Target, damage-inducible protein CinA from Alphaproteobacteria: MQKSDPLSQPDIADRAKSVLEKLCARDIHIATAESCTGGLVAALLTDIEGCSHAFERGFVSYTDQSKHQLLGVDRALLDACGAVSRPVAIAMAEGVMARSGAQIAVSTTGFAGPGRPEDEEGLVHFALAREGCNTVHRAESFGAIGRDAIRQRCLETILDMLEESLT

Starting nanobody, numbered sequentially along the chain: QLQLQESGPGLVKPSETLSLTCTVSGGSIDLDYDSWGWIRQPPGKGLEWIGHIYAGEITKYNPSLENRVTISVDTSKNQFSLKLSSVTAADTAVYYCARFRLANPKVLHRGQGTLVTVSS

A model of the two together, with the target as the first chain:
């Protein structure tokens, strides 16, 4: 039975493979800092035969405390801006890069499903940090389209950002 | 290309307030992307981080200086500033304004520096 599993989409797998081949060819390692995607970015990047060694490490940081302890995101920043925000996404990516052997790091933080009434379901912030470059940020409002669909769109957005960084 | 330039008096009397301004050109101050702040180097010593300002206008200061330091930003002038109160001869140093990553203390850009002497 085929389902809308984000990892089982052929387009996603082909794009991830192409990205990993470019990373391997350039001797670039990648690391991830994930919240709402729950480890799916890391899973995508490690599910590709032949080139998955470009993936260096991944952190899943589902709480403010873990973002602070694992990634060095300032508690004051989390308190002032919230975990689902531009500066926190940027700090997560930069924190992972500083705490890894990777030259590129990506981050996801957002609302992948229904939450509190004030939470915008489908709002996700993304960042890509790269040695020698300014950190890049994106925000997407995917809407209340369900957790699997939101996570699928997150994987697509991360691949978009990686492809742009590698051109 | 982004450039940072310090300005302010080079001589300050003990017990007074040291006041410096950093003018940013070739780019804009964006507190959500970076932090902006100050470091100094006293004569014959290493670099000492003073503090910075970032998203939400949150400030973070070196604990040894925090009760005397104020950092502020004026985005309309593309400038940020340092005030260090109650200075003594120990505050004599070359002062640099700098741009930092948010969660990595790495300096991305630094000004040329300006010597401030505290002299009685």
């Amino acid at each position: 039975m085929q389902k809308s599993d984000p990892l089982s989409q052929p387009d996603i797998a082909d794009r991830a493979k192409s990205v990993l081949e470019k990373l391997c060819a350039r001797d670039i390692h990648i690391a991830t800092a994930e919240s709402c995607t729950g480890g799916l970015v890391a899973a995508l990047l490690t599910d590709i035969e032949g080139c998955s060694h470009a993936f260096e490490r991944g952190f899943v940081s589902y709480t403010d405390q873990s973002k602070h302890q694992l990634l060095g995101v300032d508690r004051a920043l989390l308190d002032a801006c919230g975990a689902v925000s531009r500066p926190v996404a940027i700090a997560m990516a930069e924190g992972v890069m500083a705490r890894s052997g990777a030259q590129i790091a990506v981050s996801t933080t957002g609302f992948a499903g229904p939450g509190r009434p004030e939470d915008e379901e489908g709002l996700v912030h993304f960042a890509l940090a790269r040695e020698g470059c300014n950190t890049v940020h994106r925000a997407e409002s995917f809407g209340a389209i369900g957790r699997d669909a939101i996570r699928q769109r997150c994987l697509e957005t991360i691949l978009d950002m990686l492809e742009e960084s590698l051109t | 290309q982004l450039q940072l330039q310090e300005s302010g008096p080079g001589l300050v009397k003990p017990s007074e307030t040291l006041s410096l301004t950093c003018t940013v050109s070739g780019g804009s101050i964006d507190l959500d992307y970076d932090s902006w702040g100050w470091i100094r180097q006293p004569p014959g010593k290493g670099l000492e981080w003073i503090g910075h300002i970032y998203a939400g206008e949150i400030t973070k200061y070196n604990p040894s200086l925090e009760n005397r330091v104020t950092i502020s930003v004026d985005t309309s002038k593309n400038q940020f500033s340092l005030k260090l109160s109650s200075v003594t001869a120990a505050d004599t140093a070359v002062y640099y304004c700098a741009r930092f990553r948010l969660a990595n203390p790495k300096v991305l850009h630094r000004g040329q520096g300006t010597l401030v002497t505290v002299s009685s």

All structures, gains and losses described here are computed estimates, not measurements.

## Step 1: position 100

Changing F to G at position 100, in the binder's CDR3, is predicted to be deleterious. F100 has no stable contact with the target, yet the glycine variant cannot be placed reliably. The ring may support the loop's shape, which flexible glycine would loosen. F100 stays.

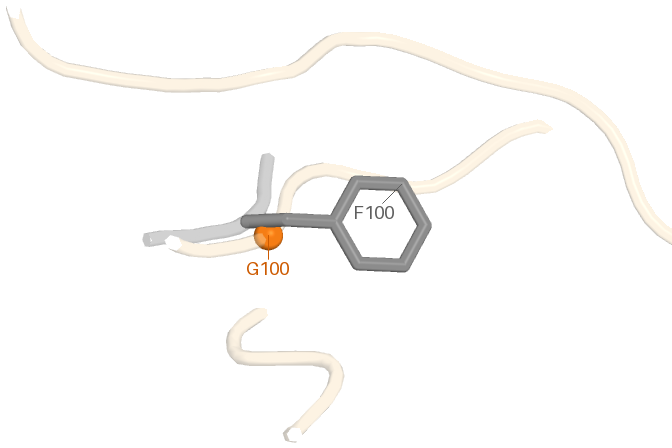
F to G at position 100, with the old side chain gray and the new orange; target residues, blue in other close-ups, are too distant to be drawn. Throughout, dashed lines are the polar contacts of just the one model drawn; the text goes by what most predictions agree on, which may be fewer bonds.

## Step 2: positions 99 and 101

With R to G at position 99 and R to K at 101, predicted binding is weaker. In CDR3, R99 hydrogen-bonds to target N134, while R101 forms a salt bridge with target E94 and hydrogen-bonds to T135 and the backbone of R130 and C133. Lysine keeps the charge but lacks arginine's broad, branched donor group. The variant's binding mode is uncertain, and neither change can be blamed alone. Both arginines remain.

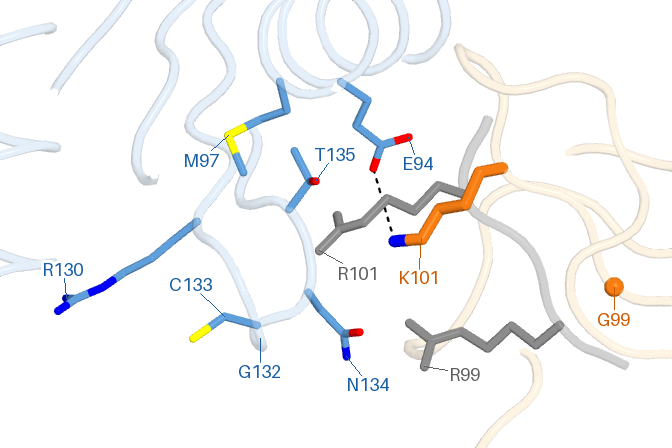
R to G at 99 and R to K at 101, near target E94, R130, C133, N134 and T135.

## Step 3: position 58

Predicted affinity decreases sharply with I to Y at position 58, in CDR2. The isoleucine rests against target A76, L77 and A80, a nonpolar helical patch. Tyrosine may be too bulky here, though there is no dependable model of the variant to confirm it. The starting design remains the best so far.

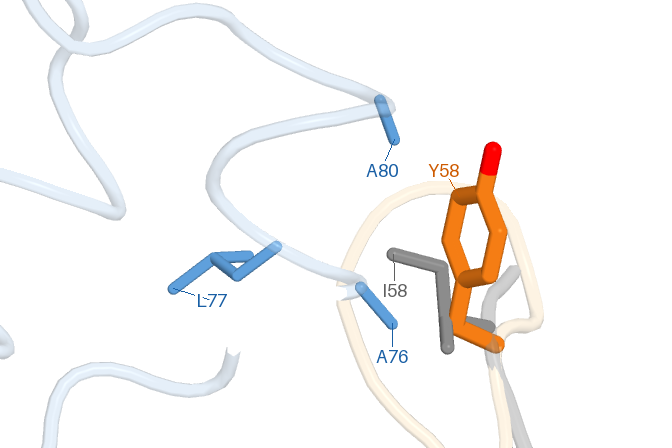
I to Y at 58, beside target A76, L77 and A80.

## Step 4: position 32

D to Y at position 32, in CDR1, is predicted to be beneficial. The aspartate lies against target R86 and P87, pairing with the arginine's charge. Tyrosine gives up that salt bridge and settles against C81 and P87. Elsewhere, binder A55 loses target P87, and binder I58 loses target L77 and A80. The surface covered by the ring appears to outweigh these losses, and Y32 is carried forward.

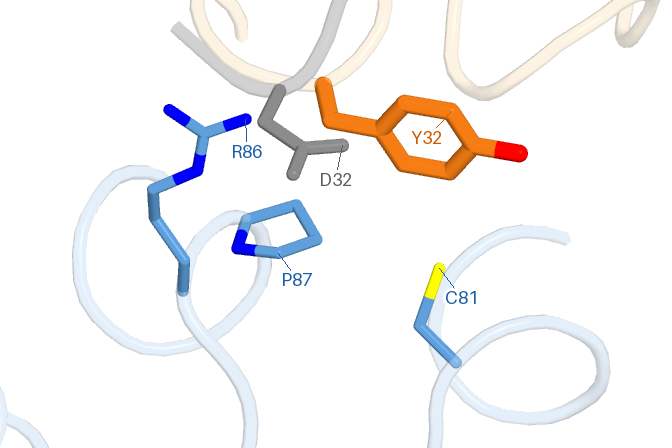
D to Y at 32, with target C81, R86 and P87.

## Step 5: position 32

For Y to V at position 32, the predicted effect is strongly negative. No reliable complex emerges. Valine is hydrophobic but probably too short to span target C81 and P87 as the ring does, so Y32 is kept.

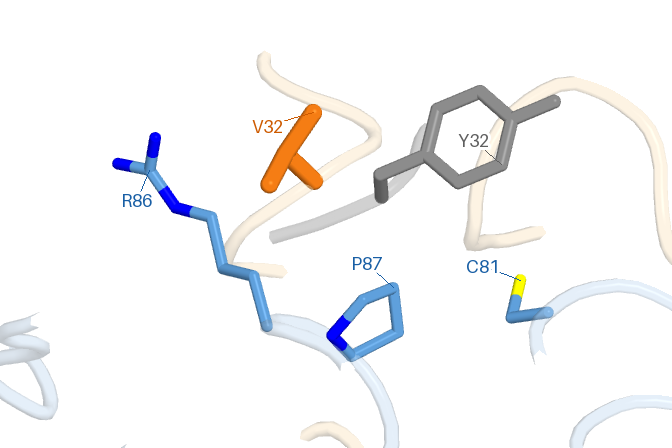
Y to V at 32, with target C81, R86 and P87.

## Step 6: position 101

Changing R to M at position 101 makes predicted binding much weaker. Methionine is long and flexible, but it can neither pair with the charge of target E94 nor donate hydrogen bonds to R130, C133 and T135. The variant has no convincing placement, which suggests that arginine's polar tip anchors CDR3. R101 stays.

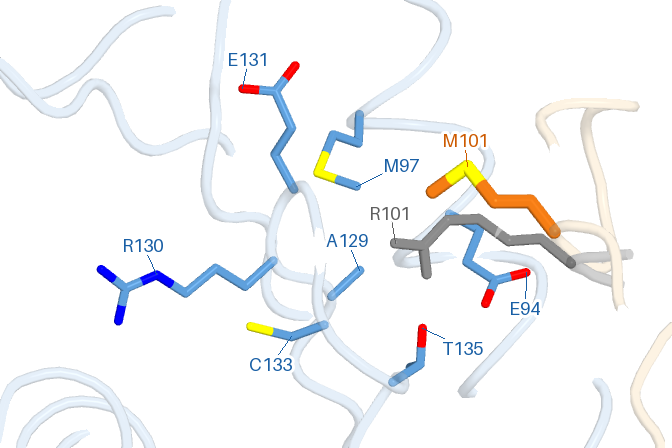
R to M at 101, among target E94, R130, C133 and T135.

## Step 7: position 102

L to Y at position 102 is predicted to be highly deleterious. The leucine side chain fits against target P87 and I90, while its backbone hydrogen-bonds to E94. A large ring may not fit so close to this helix, although the variant's position is uncertain. The change is dropped.

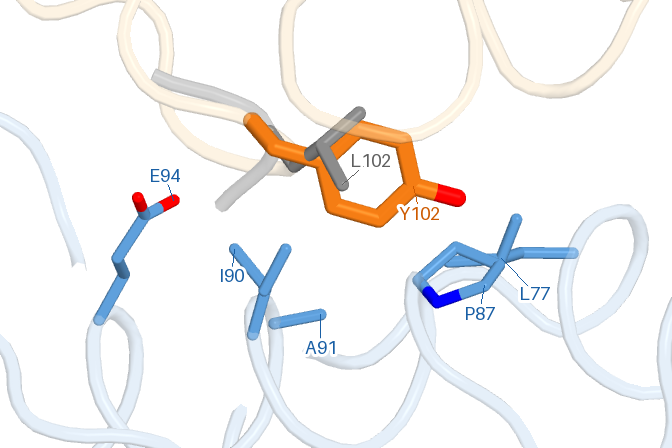
L to Y at 102, overlaid on the earlier design's pose near target P87, I90 and E94.

## Step 8: positions 32, 33, 57 and 104

This step combines Y to D at position 32, Y to L at 33, E to G at 57 and N to T at 104. Predicted affinity decreases greatly. Binder D32 recovers the salt bridge to target R86 but loses C81. Binder L33 keeps target I90 and trades R86 for N134 and T135. Position 57 makes no lasting contact either way, and T104 only grazes target A98, where N104 rested.

Binder A55 regains target P87, but R101 loses its hydrogen bonds to target T135 and the R130 backbone. Undoing step 4 and disturbing R101 may both contribute. None of these changes is kept.

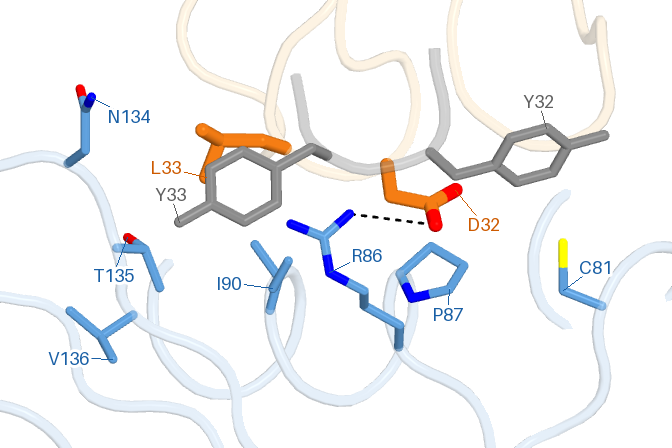
Y to D at 32 and Y to L at 33, near target C81, R86, P87, I90, N134 and T135.

## Step 9: positions 33, 54, 60 and 102

Together, Y to S at position 33, Y to I at 54, K to G at 60 and L to R at 102 have a strongly negative predicted effect. In the best design so far, Y33 contacts target R86 and I90, Y54 hydrogen-bonds to target D74 and leans on L77, and K60 forms a salt bridge with D74. The changes remove these side chains and put a charge where leucine met nonpolar target P87 and I90. Without a trustworthy model or separate variants, the cause stays open. The set is discarded.

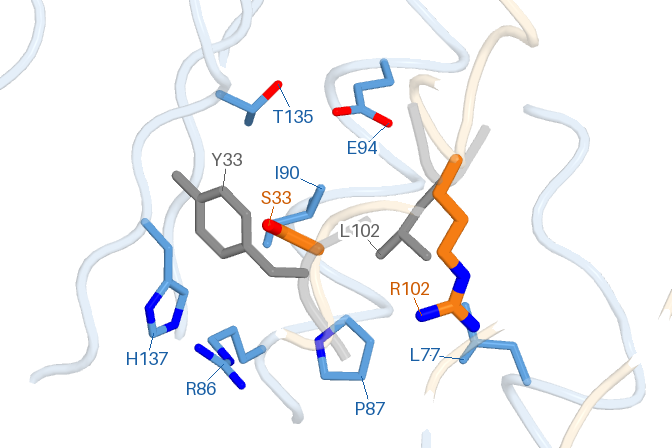
Y to S at 33 and L to R at 102, overlaid on the earlier pose near target R86, P87, I90 and E94.

## Step 10: positions 33, 34, 35 and 102

With Y to E at position 33, D to H at 34, S to A at 35 and L to I at 102, predicted binding is stronger. Binder E33 keeps the contact with target I90 and adds a salt bridge to R86. Binder H34 just brushes target N134, and position 35 stays out of contact. I102 retains target P87 and the backbone hydrogen bond to E94, but loses I90. The new charge pair is a plausible cause, though no change is tested alone. All four enter the best design so far.

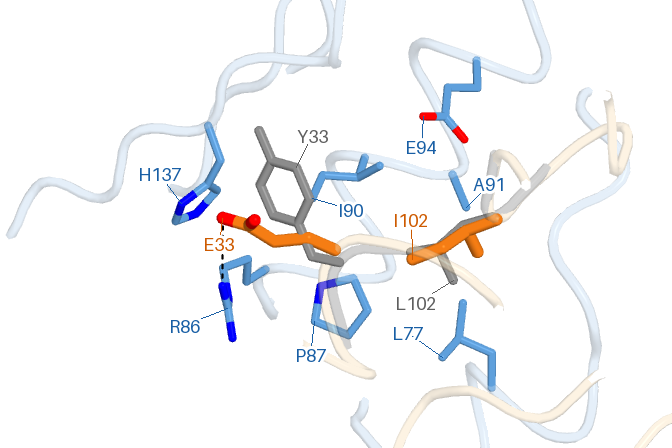
Y to E at 33 and L to I at 102, with target R86, P87, I90 and E94.

## Step 11: position 32

Y to T at position 32 brings a large decrease in predicted affinity. Threonine touches and hydrogen-bonds to target R86 instead of covering C81 and P87. Binder D30 loses its salt bridge to R86, and E33 leaves target I90. Binder A55 and I102 regain target P87 and I90, respectively, evidently without compensating. Like aspartate and valine, threonine seems to lack the ring's reach. Y32 stays.

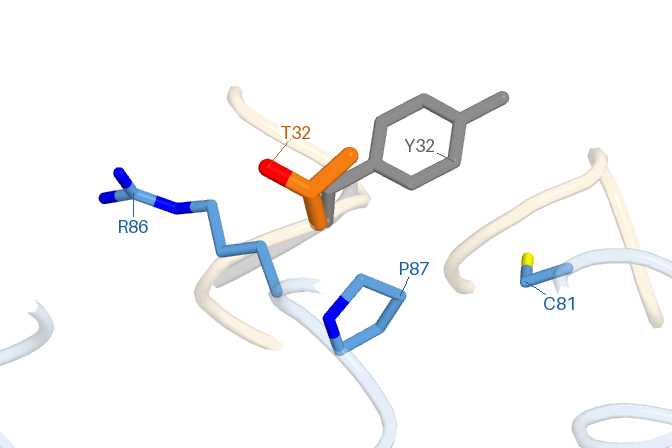
Y to T at 32, with target C81, R86 and P87.

## Step 12: positions 33, 54, 58 and 99

The combination of E to D at position 33, Y to R at 54, I to R at 58 and R to K at 99 is predicted to be very deleterious. It shortens the side chains that reach target R86 and N134, and brings long, charged ones to where Y54 and I58 met nonpolar target L77 and A76. Either could hurt, but the complex is too uncertain to tell. The best design so far is unchanged.

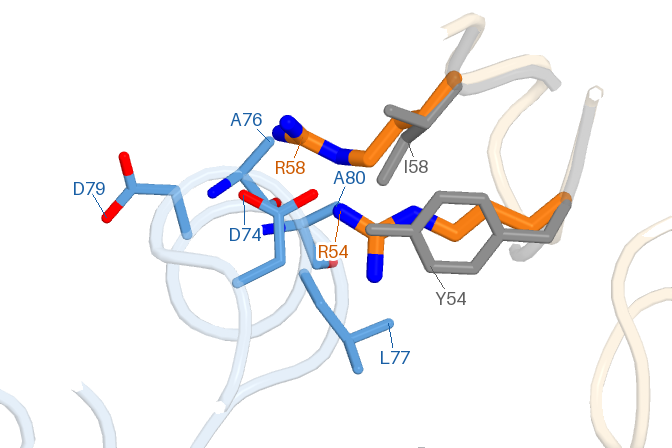
Y to R at 54 and I to R at 58, overlaid on the earlier pose near target D74, A76 and L77.

## Step 13: positions 60 and 103

After K to Y at position 60 and A to N at 103, predicted affinity increases. Binder Y60 replaces the salt bridge to target D74 with a hydrogen bond and close packing. N103 keeps alanine's contacts with target A91 and E94, including the backbone hydrogen bond to E94. It also reaches target G95 and hydrogen-bonds to the backbone of L71, G72 and A91. A small amide suits exposed backbone because it both donates and accepts hydrogen bonds, but its share of the gain is not isolated. Both changes are carried forward.

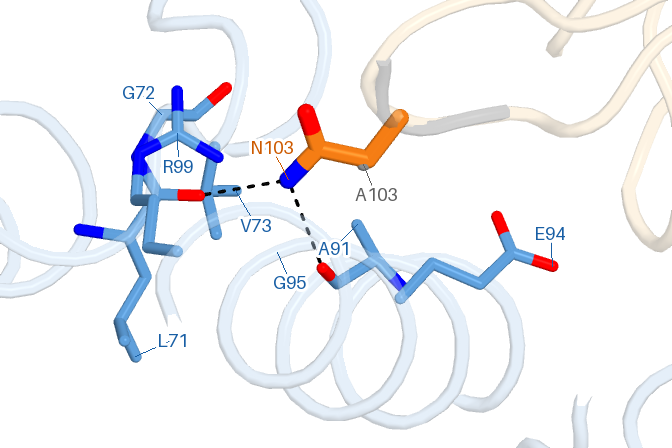
A to N at 103, among target L71, G72, A91, E94 and G95.

## Step 14: positions 32, 34, 60 and 104

Changing Y to D at position 32, H to D at 34, Y to S at 60 and N to L at 104 leaves predicted binding far weaker. Binder D32 holds target P87 but not C81, D34 and S60 make no stable contact, and R99 loses its hydrogen bond to target N134. There are gains: L104 spreads across target E94, M97 and A98, while binder A55 and I58 regain target P87 and L77. These apparently cannot offset the losses, and the set is dropped.

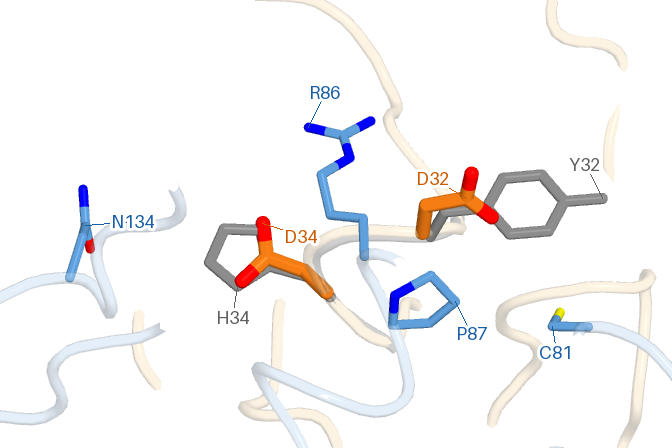
Y to D at 32 and H to D at 34, with target C81, R86, P87 and N134.

## Step 15: positions 54 and 60

For Y to L at position 54 with Y to D at 60, the predicted effect is strongly negative. Both tyrosines hydrogen-bond to target D74. Leucine keeps only target L77, and aspartate places a negative charge near D74, probably repelling it. Binder Y32 also loses target C81, and N103 loses its bond to G72 and its packing against E94, although binder A55 and I58 recover their original contacts. Both tyrosines are retained.

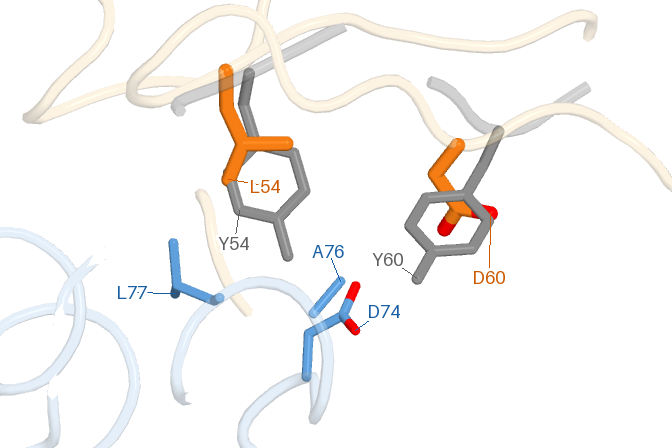
Y to L at 54 and Y to D at 60, beside target D74, A76 and L77.

## Step 16: position 54

Y to F at position 54 is predicted to be highly deleterious. Only the hydroxyl is removed: the ring still meets target L77 but no longer engages D74. Binder I102 also loses target P87, and N103 again loses its bond to G72 and its packing against E94. The hydroxyl's hydrogen bond may therefore help seat the whole binder. Y54 stays.

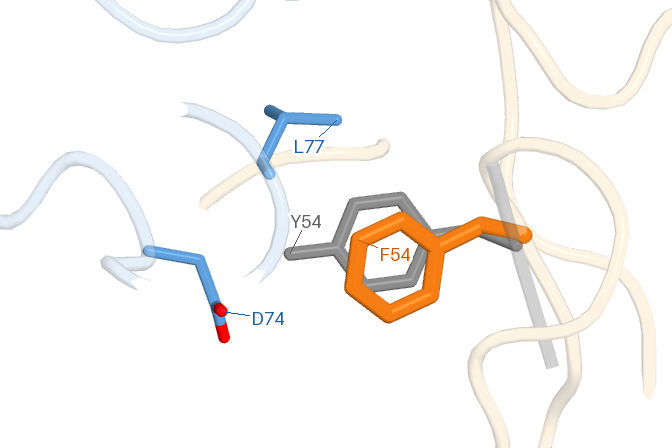
Y to F at 54, with target D74 and L77.

## The resulting design

The best design overall comes from step 13, with a confidently modelled interface and much stronger predicted binding than the start. It carries D to Y at position 32, Y to E at 33, D to H at 34, S to A at 35, K to Y at 60, L to I at 102 and A to N at 103.

Final sequence: QLQLQESGPGLVKPSETLSLTCTVSGGSIDLYEHAWGWIRQPPGKGLEWIGHIYAGEITYYNPSLENRVTISVDTSKNQFSLKLSSVTAADTAVYYCARFRINNPKVLHRGQGTLVTVSS

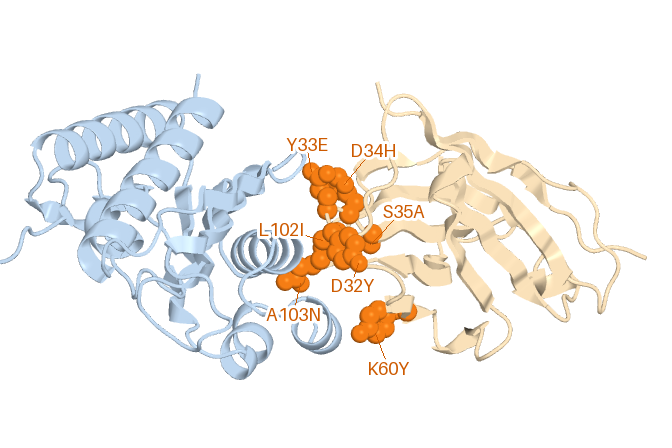
The final complex, with the target pale blue, the binder pale orange and side chains that differ from the start as orange spheres.

## What the predictions favor

In CDR1, the predictions favor tyrosine at 32 across target C81 and P87, with acidic residues near target R86. In the final model, binder D30 supplies that salt bridge, while E33 lies against target I90. In CDR2, they favor tyrosines at 54 and 60 that hydrogen-bond to target D74, and isoleucine at 58 beside target A76.

In CDR3, they favor arginine at 101 for target E94 and the nearby backbone, arginine at 99 for target N134, a branched aliphatic residue at 102 against target P87 and I90, and asparagine at 103 for the backbone of target L71, G72 and A91. Support for the choices at 33, 60, 99 and 103 comes only from combined changes.

The predictions argue against short side chains at 32, tyrosine at 58 or 102, glycine at 100, losing the hydroxyl at 54 or the charged tip at 101, and probably a negative charge beside target D74.